Researcher: The target is an HTH merR-type domain-containing protein from Lactobacillaceae, possibly just one domain of it: MAYSIGQVAEKTGLSSYTLRYYDKEGLMPFVHRGNGGRREFTENDMDFVDLISCLKETGMSLKEIRDFVKYVNGRQYYFGRTISYV

The starting design is a 92-residue minibinder: SEEEKEIQKIFQKALRNLMKLLKVVKKKKKDDDDDDDDDEDEEFMKKLEKIVVKRGLSVKQLKRLVKQLVRLVMAMMGDEDEELEEILDELN

Computed backbone of the complex, before any changes:
């Protein structure tokens, strides 16, 4: 199921402004855009947004979070986005 | 490599901060019997409390996030850290 940025804001407790800020700063490179150019968040995407927002709010810098996301996004196995061995 | 060491430090910082959030959520569910409240950076802990309330964070949600982060760290480090295994055991 895909969620709009507004639905993600509602479910995570974050503002749409904050989510767009995260996107602008490169913290959500994994989020796909649908046919209308709108962001489509998966369940895994929402979990990851929860994670990075908690990290940001507890005091981690944008650089630290960006490095974290870049590493996780570049690895084969994280949050169910890697090759399955089923 | 130096990039891997830098990332390890970032992951450990992330884990520490999430565990503090979890501690705050658990404290709100218990009486004031917690001996961990030693006034260590009380202003930071108050900030965490505000985050918990603002976001509506639950013990279940934070345990999920911590487990995901621990598993990422273990995958990076080759699954040899006893402290990480103890954290996973306590979350289950």
């Amino acid at each position: 199921m895909a969620y709009s940025i507004g639905q993600v804001a509602e479910k995570t407790g974050l503002s749409s402004y904050t989510l767009r800020y995260y996107d602008k700063e490169g913290l959500m490179p994994f989020v796909h855009r649908g046919n209308g150019g709108r962001r489509e968040f998966t369940e895994n995407d929402m979990d990851f947004v929860d994670l990075i927002s908690c990290l940001k709010e507890t005091g981690m810098s944008l650089k630290e979070i960006r490095d974290f996301v870049k590493y996780v996004n570049g690895r084969q196995y994280y949050f169910g986005r890697t090759i399955s061995y089923v | 490599s130096e990039e891997e060491k830098e990332i390890q430090k970032i992951f450990q910082k992330a884990l520490r901060n999430l565990m503090k959030l979890l501690k705050v959520v658990k404290k709100k569910k218990k009486d004031d019997d917690d001996d961990d409240d030693d006034d260590e950076d009380e202003e930071f802990m108050k900030k965490l409390e505000k985050i918990v309330v603002k976001r509506g964070l639950s013990v279940k949600q934070l345990k999920r996030l911590v487990k995901q982060l621990v598993r990422l760290v273990m995958a990076m480090m080759g699954d040899e850290d006893e402290e990480l295994e103890e954290i996973l055991d306590e979350l289950n």

Where does it sit?

Modeller: Three binder helices cover a mostly helical site. Target L51, C54, L55, M60, F68, Y71 and V72 offer a hydrophobic surface, bordered by acidic D47, D50, E57 and E64. All structures and binding outcomes here are predictions from modelled complexes, not measurements. Each variant is compared with the reference, the best design so far.

Researcher: What do the binder replacements R55H, L57K and L65V do together?

Modeller: The modelled interface deteriorates. Binder R55 forms salt bridges with target D50 and E57 and hydrogen bonds with S53 and the T12 backbone, whereas histidine only rests against E57. Binder K57 trades packing on target C54 for a salt bridge to E57, and V65 keeps leucine's partners. Losing the arginine network is a plausible cause.

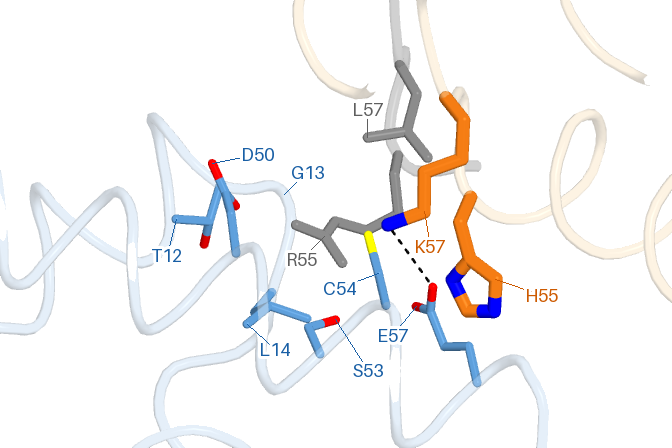
Binder R55H and L57K near target T12, D50, S53, C54 and E57, with old side chains gray, new ones orange and target residues blue. Throughout, dashed lines are the polar contacts of just the one model drawn; the text follows the consensus of the predictions, so the two can differ.

Researcher: And F44V, L48I and R55A?

Modeller: This variant is predicted to bind far more weakly, with no reliable placement on the target. In the reference, binder F44 and L48, on the second helix, both lean on target T58. Alanine cannot supply R55's polar bonds, but the blame could be shared.

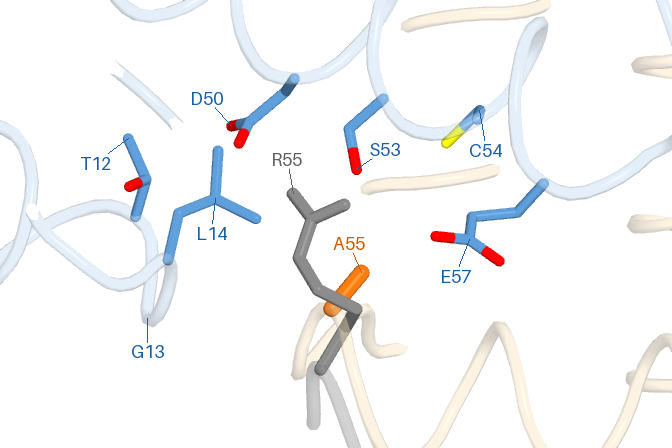
Binder R55A with target T12, D50, S53 and E57.

Researcher: What about I10K, R55K and R64N?

Modeller: Predicted binding is weaker, and the binder sits differently. Its position 10 leaves target E64 to meet S53, C54 and E57. Binder K55 finds no lasting partner despite keeping the positive charge, and N64 lacks arginine's salt bridge to target D47. With the whole pose shifted, the individual effects are hard to separate.

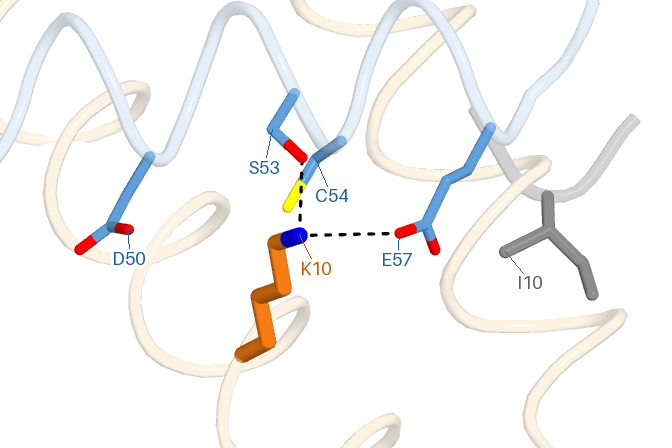
Binder I10K near target S53, C54 and E57, with the old binder laid onto the new pose.

Researcher: How do K13R, I51G and L72F fare?

Modeller: The modelled interface deteriorates sharply, and no dependable pose emerges. In the reference, binder K13 pairs with target E64, I51 lies against target E57 and T58, and L72 only grazes the target. Glycine removes a packing side chain and tends to destabilize helices, making it a suspect, though an unproven one.

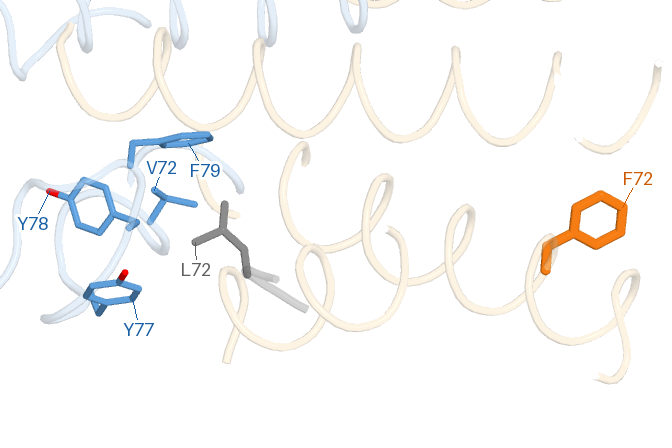
Binder L72F near target V72, Y77, Y78 and F79, with the variant laid onto the earlier design's pose.

Researcher: What does Q61R do alone?

Modeller: It is predicted to bind more tightly and becomes the reference. On the binder's third helix, glutamine's hydrogen bond to target D50 becomes a salt bridge, and the longer arginine also reaches the target's T12 backbone. Binder R64 now pairs with D50 too. Positive charge with a long reach appears to suit this acidic edge.

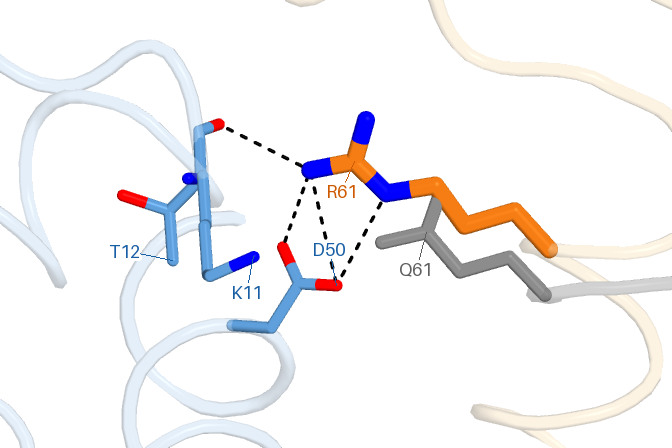
Binder Q61R with target K11, T12 and D50.

Researcher: And M76R?

Modeller: Predicted binding is about the same, so the reference stays. Binder M76, late in the third helix, touches target Y71, V72 and R75. Arginine keeps Y71 and R75, probably through its hydrocarbon stem, but loses V72 and brings like charges together, at no evident net cost.

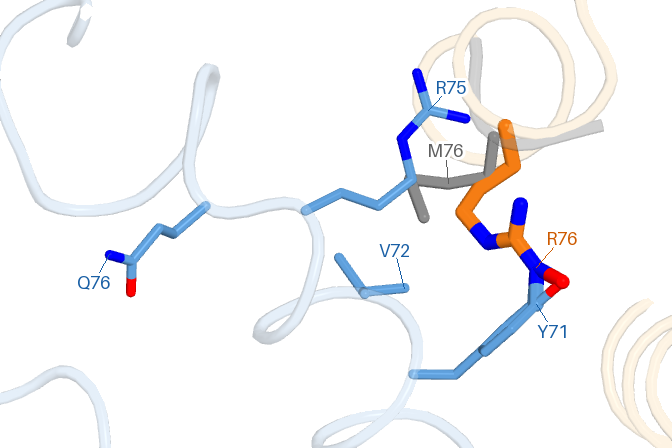
Binder M76R with target Y71, V72 and R75.

Researcher: What happens with Q68R?

Modeller: The modelled interface is no better or worse, and the replacement is not kept. Binder Q68 rests on target D47 and L51, while arginine instead hydrogen-bonds to target N44 and lies against F48. The exchange seems roughly even.

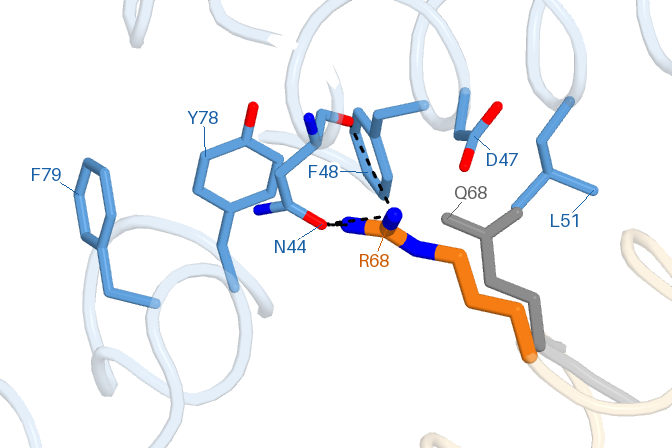
Binder Q68R with target N44, D47, F48 and L51.

Researcher: How about N17H, L62M and L69F?

Modeller: The modelled interface improves, and all three enter the reference. On the binder's first helix, H17 preserves asparagine's hydrogen bond to target T58. Position 62 has no stable target contact either way. Binder F69 keeps leucine's contact with target F68 and extends to L51. The larger ring may fill this hydrophobic patch better, although its contribution is not isolated.

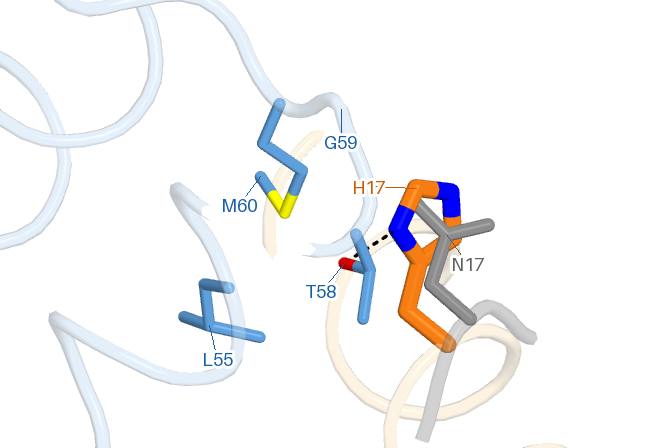
Binder N17H with target L55, T58, G59 and M60.

Researcher: What comes of L18Y, L65I and F69L?

Modeller: Much weaker binding is predicted. Binder Y18 retains target L51 and L55, adding C54 and a hydrogen bond to the L51 backbone. Binder I65 moves from target D47, D50 and F79 to L51, while L69 loses L51. A bulky, polar tyrosine may fit this hydrophobic centre poorly, but either companion could also contribute.

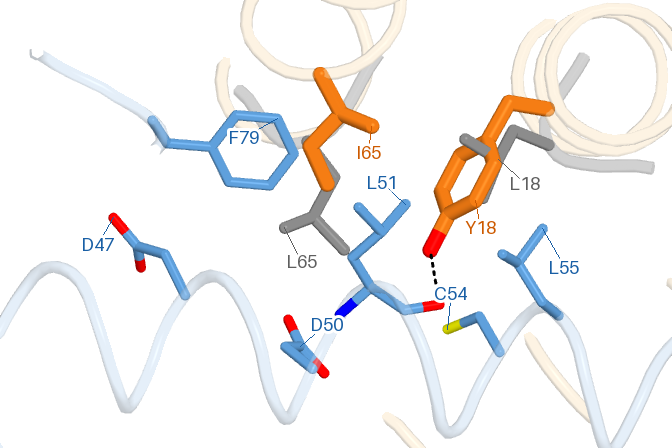
Binder L18Y and L65I with target D47, D50, L51, C54, L55 and F79.

Researcher: And I10G, R61E and F69N?

Modeller: The modelled interface deteriorates severely, leaving no trustworthy pose. Glycine removes the binder side chain that rests on target E64. Glutamate would put negative charge where R61 pairs with target D50, and asparagine would put a polar group against target L51 and F68. Any of these could hurt.

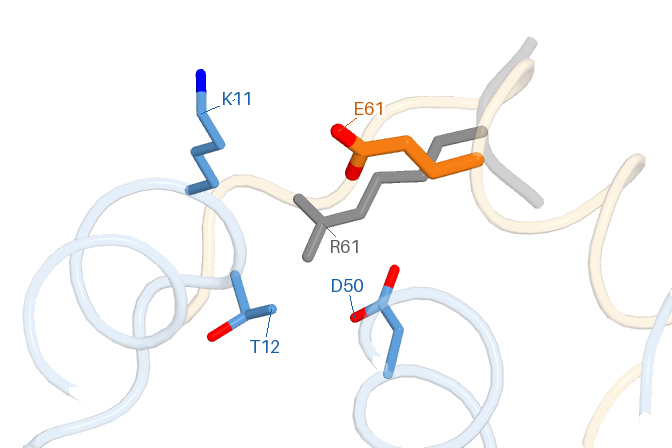
Binder R61E near target K11, T12 and D50, with the variant laid onto the earlier design's pose.

Researcher: What do I7M, K54R and Q68R give?

Modeller: Tighter predicted binding, so this variant is the new reference. Binder M7 adds target D67 to isoleucine's contacts with F68 and Y71. Binder R54 forms a salt bridge to target E57, where lysine has no regular partner. Binder R68 turns a hydrogen bond with target D47 into a salt bridge and also bonds to N44. Since Q68R alone is neutral in an earlier reference, the gain may come from its companions or the combination.

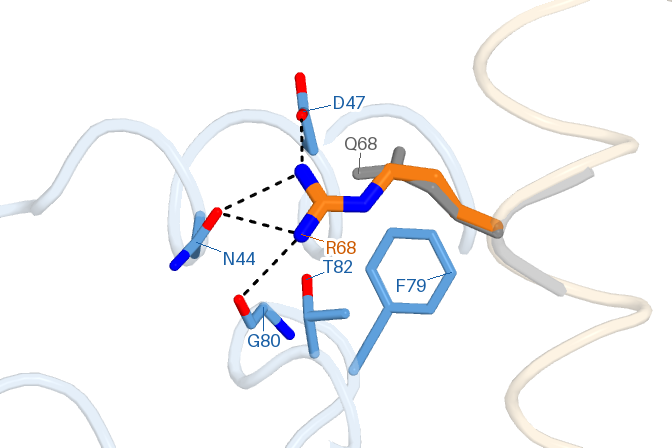
Binder Q68R with target N44, D47 and F79.

Researcher: What about I51V, A75R and M76R?

Modeller: Predicted binding hardly moves, and the reference stands. The shorter binder V51 keeps target E57 but loses T58. Binder position 75 only brushes the target with either side chain. Binder R76 gives up target Y77 and gains a hydrogen bond to the Y71 backbone. Small gains and losses may cancel.

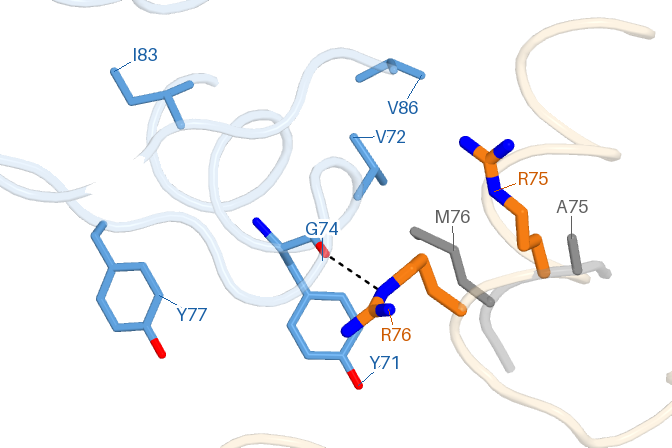
Binder M76R and A75R with target Y71, V72, Y77, I83 and V86.

Researcher: And M77Q?

Modeller: The modelled interface is essentially unchanged, so it is not adopted. Binder M77 only skims target Y71, and glutamine makes no lasting contact. There seems little here to lose.

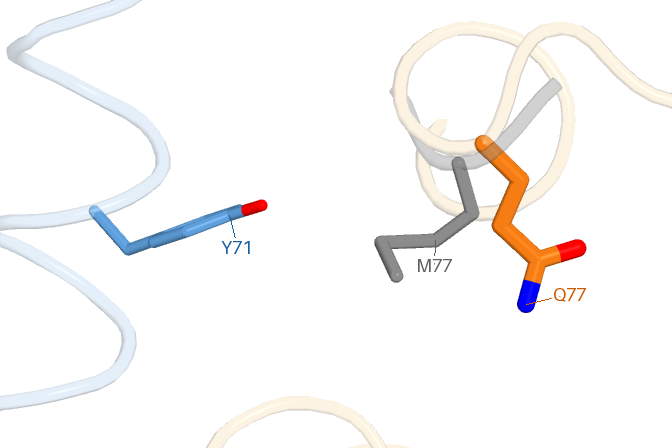
Binder M77Q with target Y71.

Researcher: How does the variant with K5E, V25A and M76R do?

Modeller: It is predicted to bind about as tightly as the reference, which remains. Binder positions 5 and 25, on the first helix, have no steady target partners before or after. Binder R76 still lies on target Y71 and V72, losing Y77 and bonding to the V72 backbone.

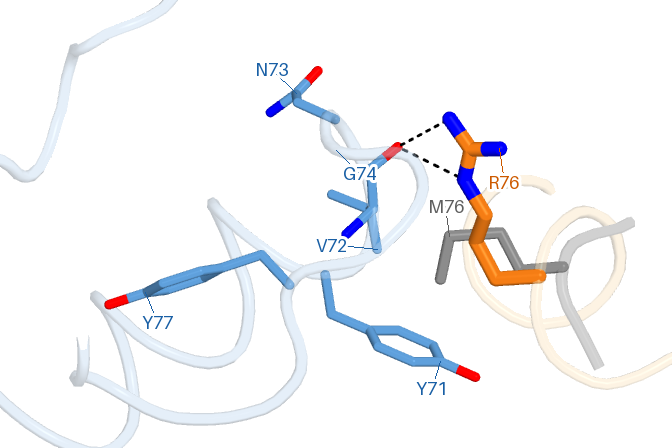
Binder M76R with target Y71, V72 and Y77.

Researcher: What does R55L do by itself?

Modeller: The variant is predicted to bind more weakly. Leucine makes only glancing contact, losing the salt bridges to target D50 and E57 and the hydrogen bonds to S53 and the T12 backbone. This isolates binder position 55 and suggests that its polar network matters, consistent with the histidine, alanine and lysine variants.

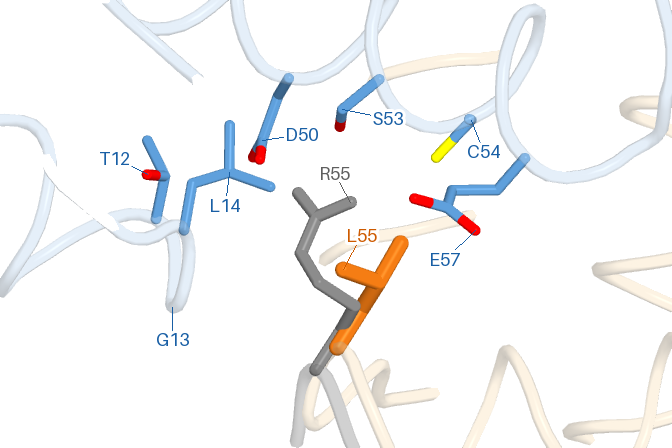
Binder R55L with target T12, L14, D50, S53 and E57.

Researcher: And K5E, M76R and I87T?

Modeller: The modelled interface holds level, and none is carried forward. Binder positions 5 and 87, the latter on the fourth helix, do not engage the target with either residue. Binder R76 again exchanges target Y77 for a backbone hydrogen bond, here to Y71, with no apparent benefit.

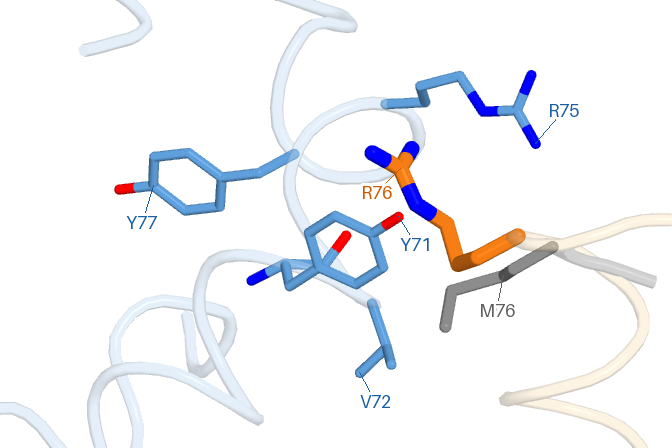
Binder M76R with target Y71, V72 and Y77.

Researcher: What about A75R alone?

Modeller: There is no appreciable change in predicted binding, so alanine stays. Where it just grazes target Y77 and I83, arginine reaches target T82. Meanwhile binder L65 loses target L51, and binder L72 loses target F79, perhaps offsetting that peripheral contact.

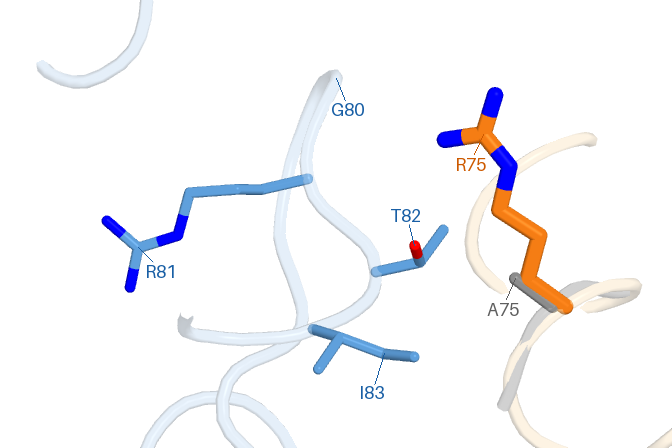
Binder A75R with target T82 and I83.

Researcher: How do L21M, F44H and L65N turn out?

Modeller: The modelled interface deteriorates greatly. Binder M21 keeps target T58 but loses C54, and position 44 remains marginal. Binder N65 hydrogen-bonds to target D50, where leucine simply packs, and still touches target L51. Burying a polar amide beside that hydrophobic residue may cost more than the bond returns, though the replacements cannot be separated.

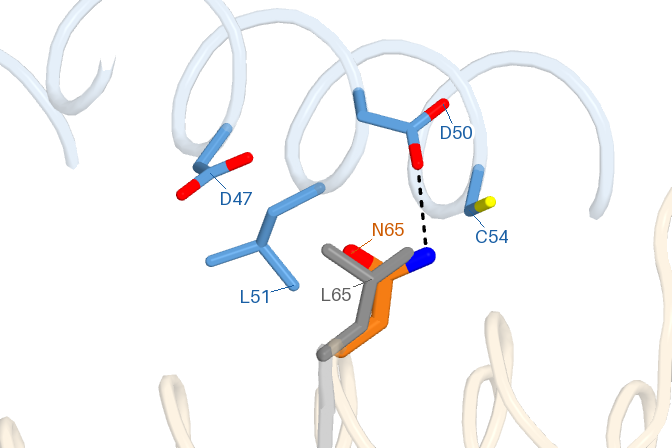
Binder L65N with target D47, D50, L51 and C54.

Researcher: Which design is best overall?

Modeller: The one carrying I7M, N17H, K54R, Q61R, L62M, Q68R and L69F. It is predicted to bind far more tightly than the start, with a confidently modelled interface: SEEEKEMQKIFQKALRHLMKLLKVVKKKKKDDDDDDDDDEDEEFMKKLEKIVVRRGLSVKRMKRLVKRFVRLVMAMMGDEDEELEEILDELN

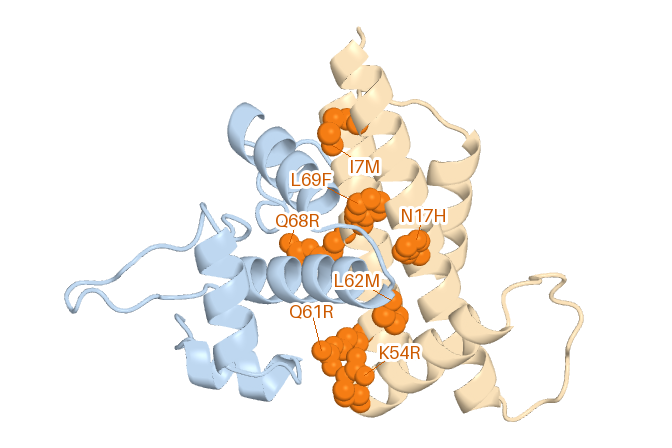
The whole final complex, with the target pale blue, the binder pale orange and side chains that differ from the start as orange spheres.

Researcher: What does this target want from a binder?

Modeller: The predictions favor a hydrophobic centre bordered by arginines. Binder M7, F11, A14, L18, L21, L65, F69 and L72 cover the surface around target L51, C54, L55, M60, F68 and Y71. Binder H17 hydrogen-bonds to target T58, with L48 and I51 packed alongside.

At the acidic border, the clearest evidence supports binder R55 and R61, which both reach target D50 and the T12 backbone. Binder R54 pairs with target E57, R64 and R68 with D47, and K13 with E64, though their separate benefits are unproven. Binder positions 75, 76 and 77 tolerate the replacements tried without predicted gain.

The predictions argue against replacing binder R55. More tentatively, because the evidence comes from combined replacements, they disfavor negative charge at binder position 61, glycine at 10 or 51, tyrosine at 18, and asparagine at 65 or 69. A new hydrogen bond is no guarantee of tighter predicted binding, particularly in the hydrophobic centre.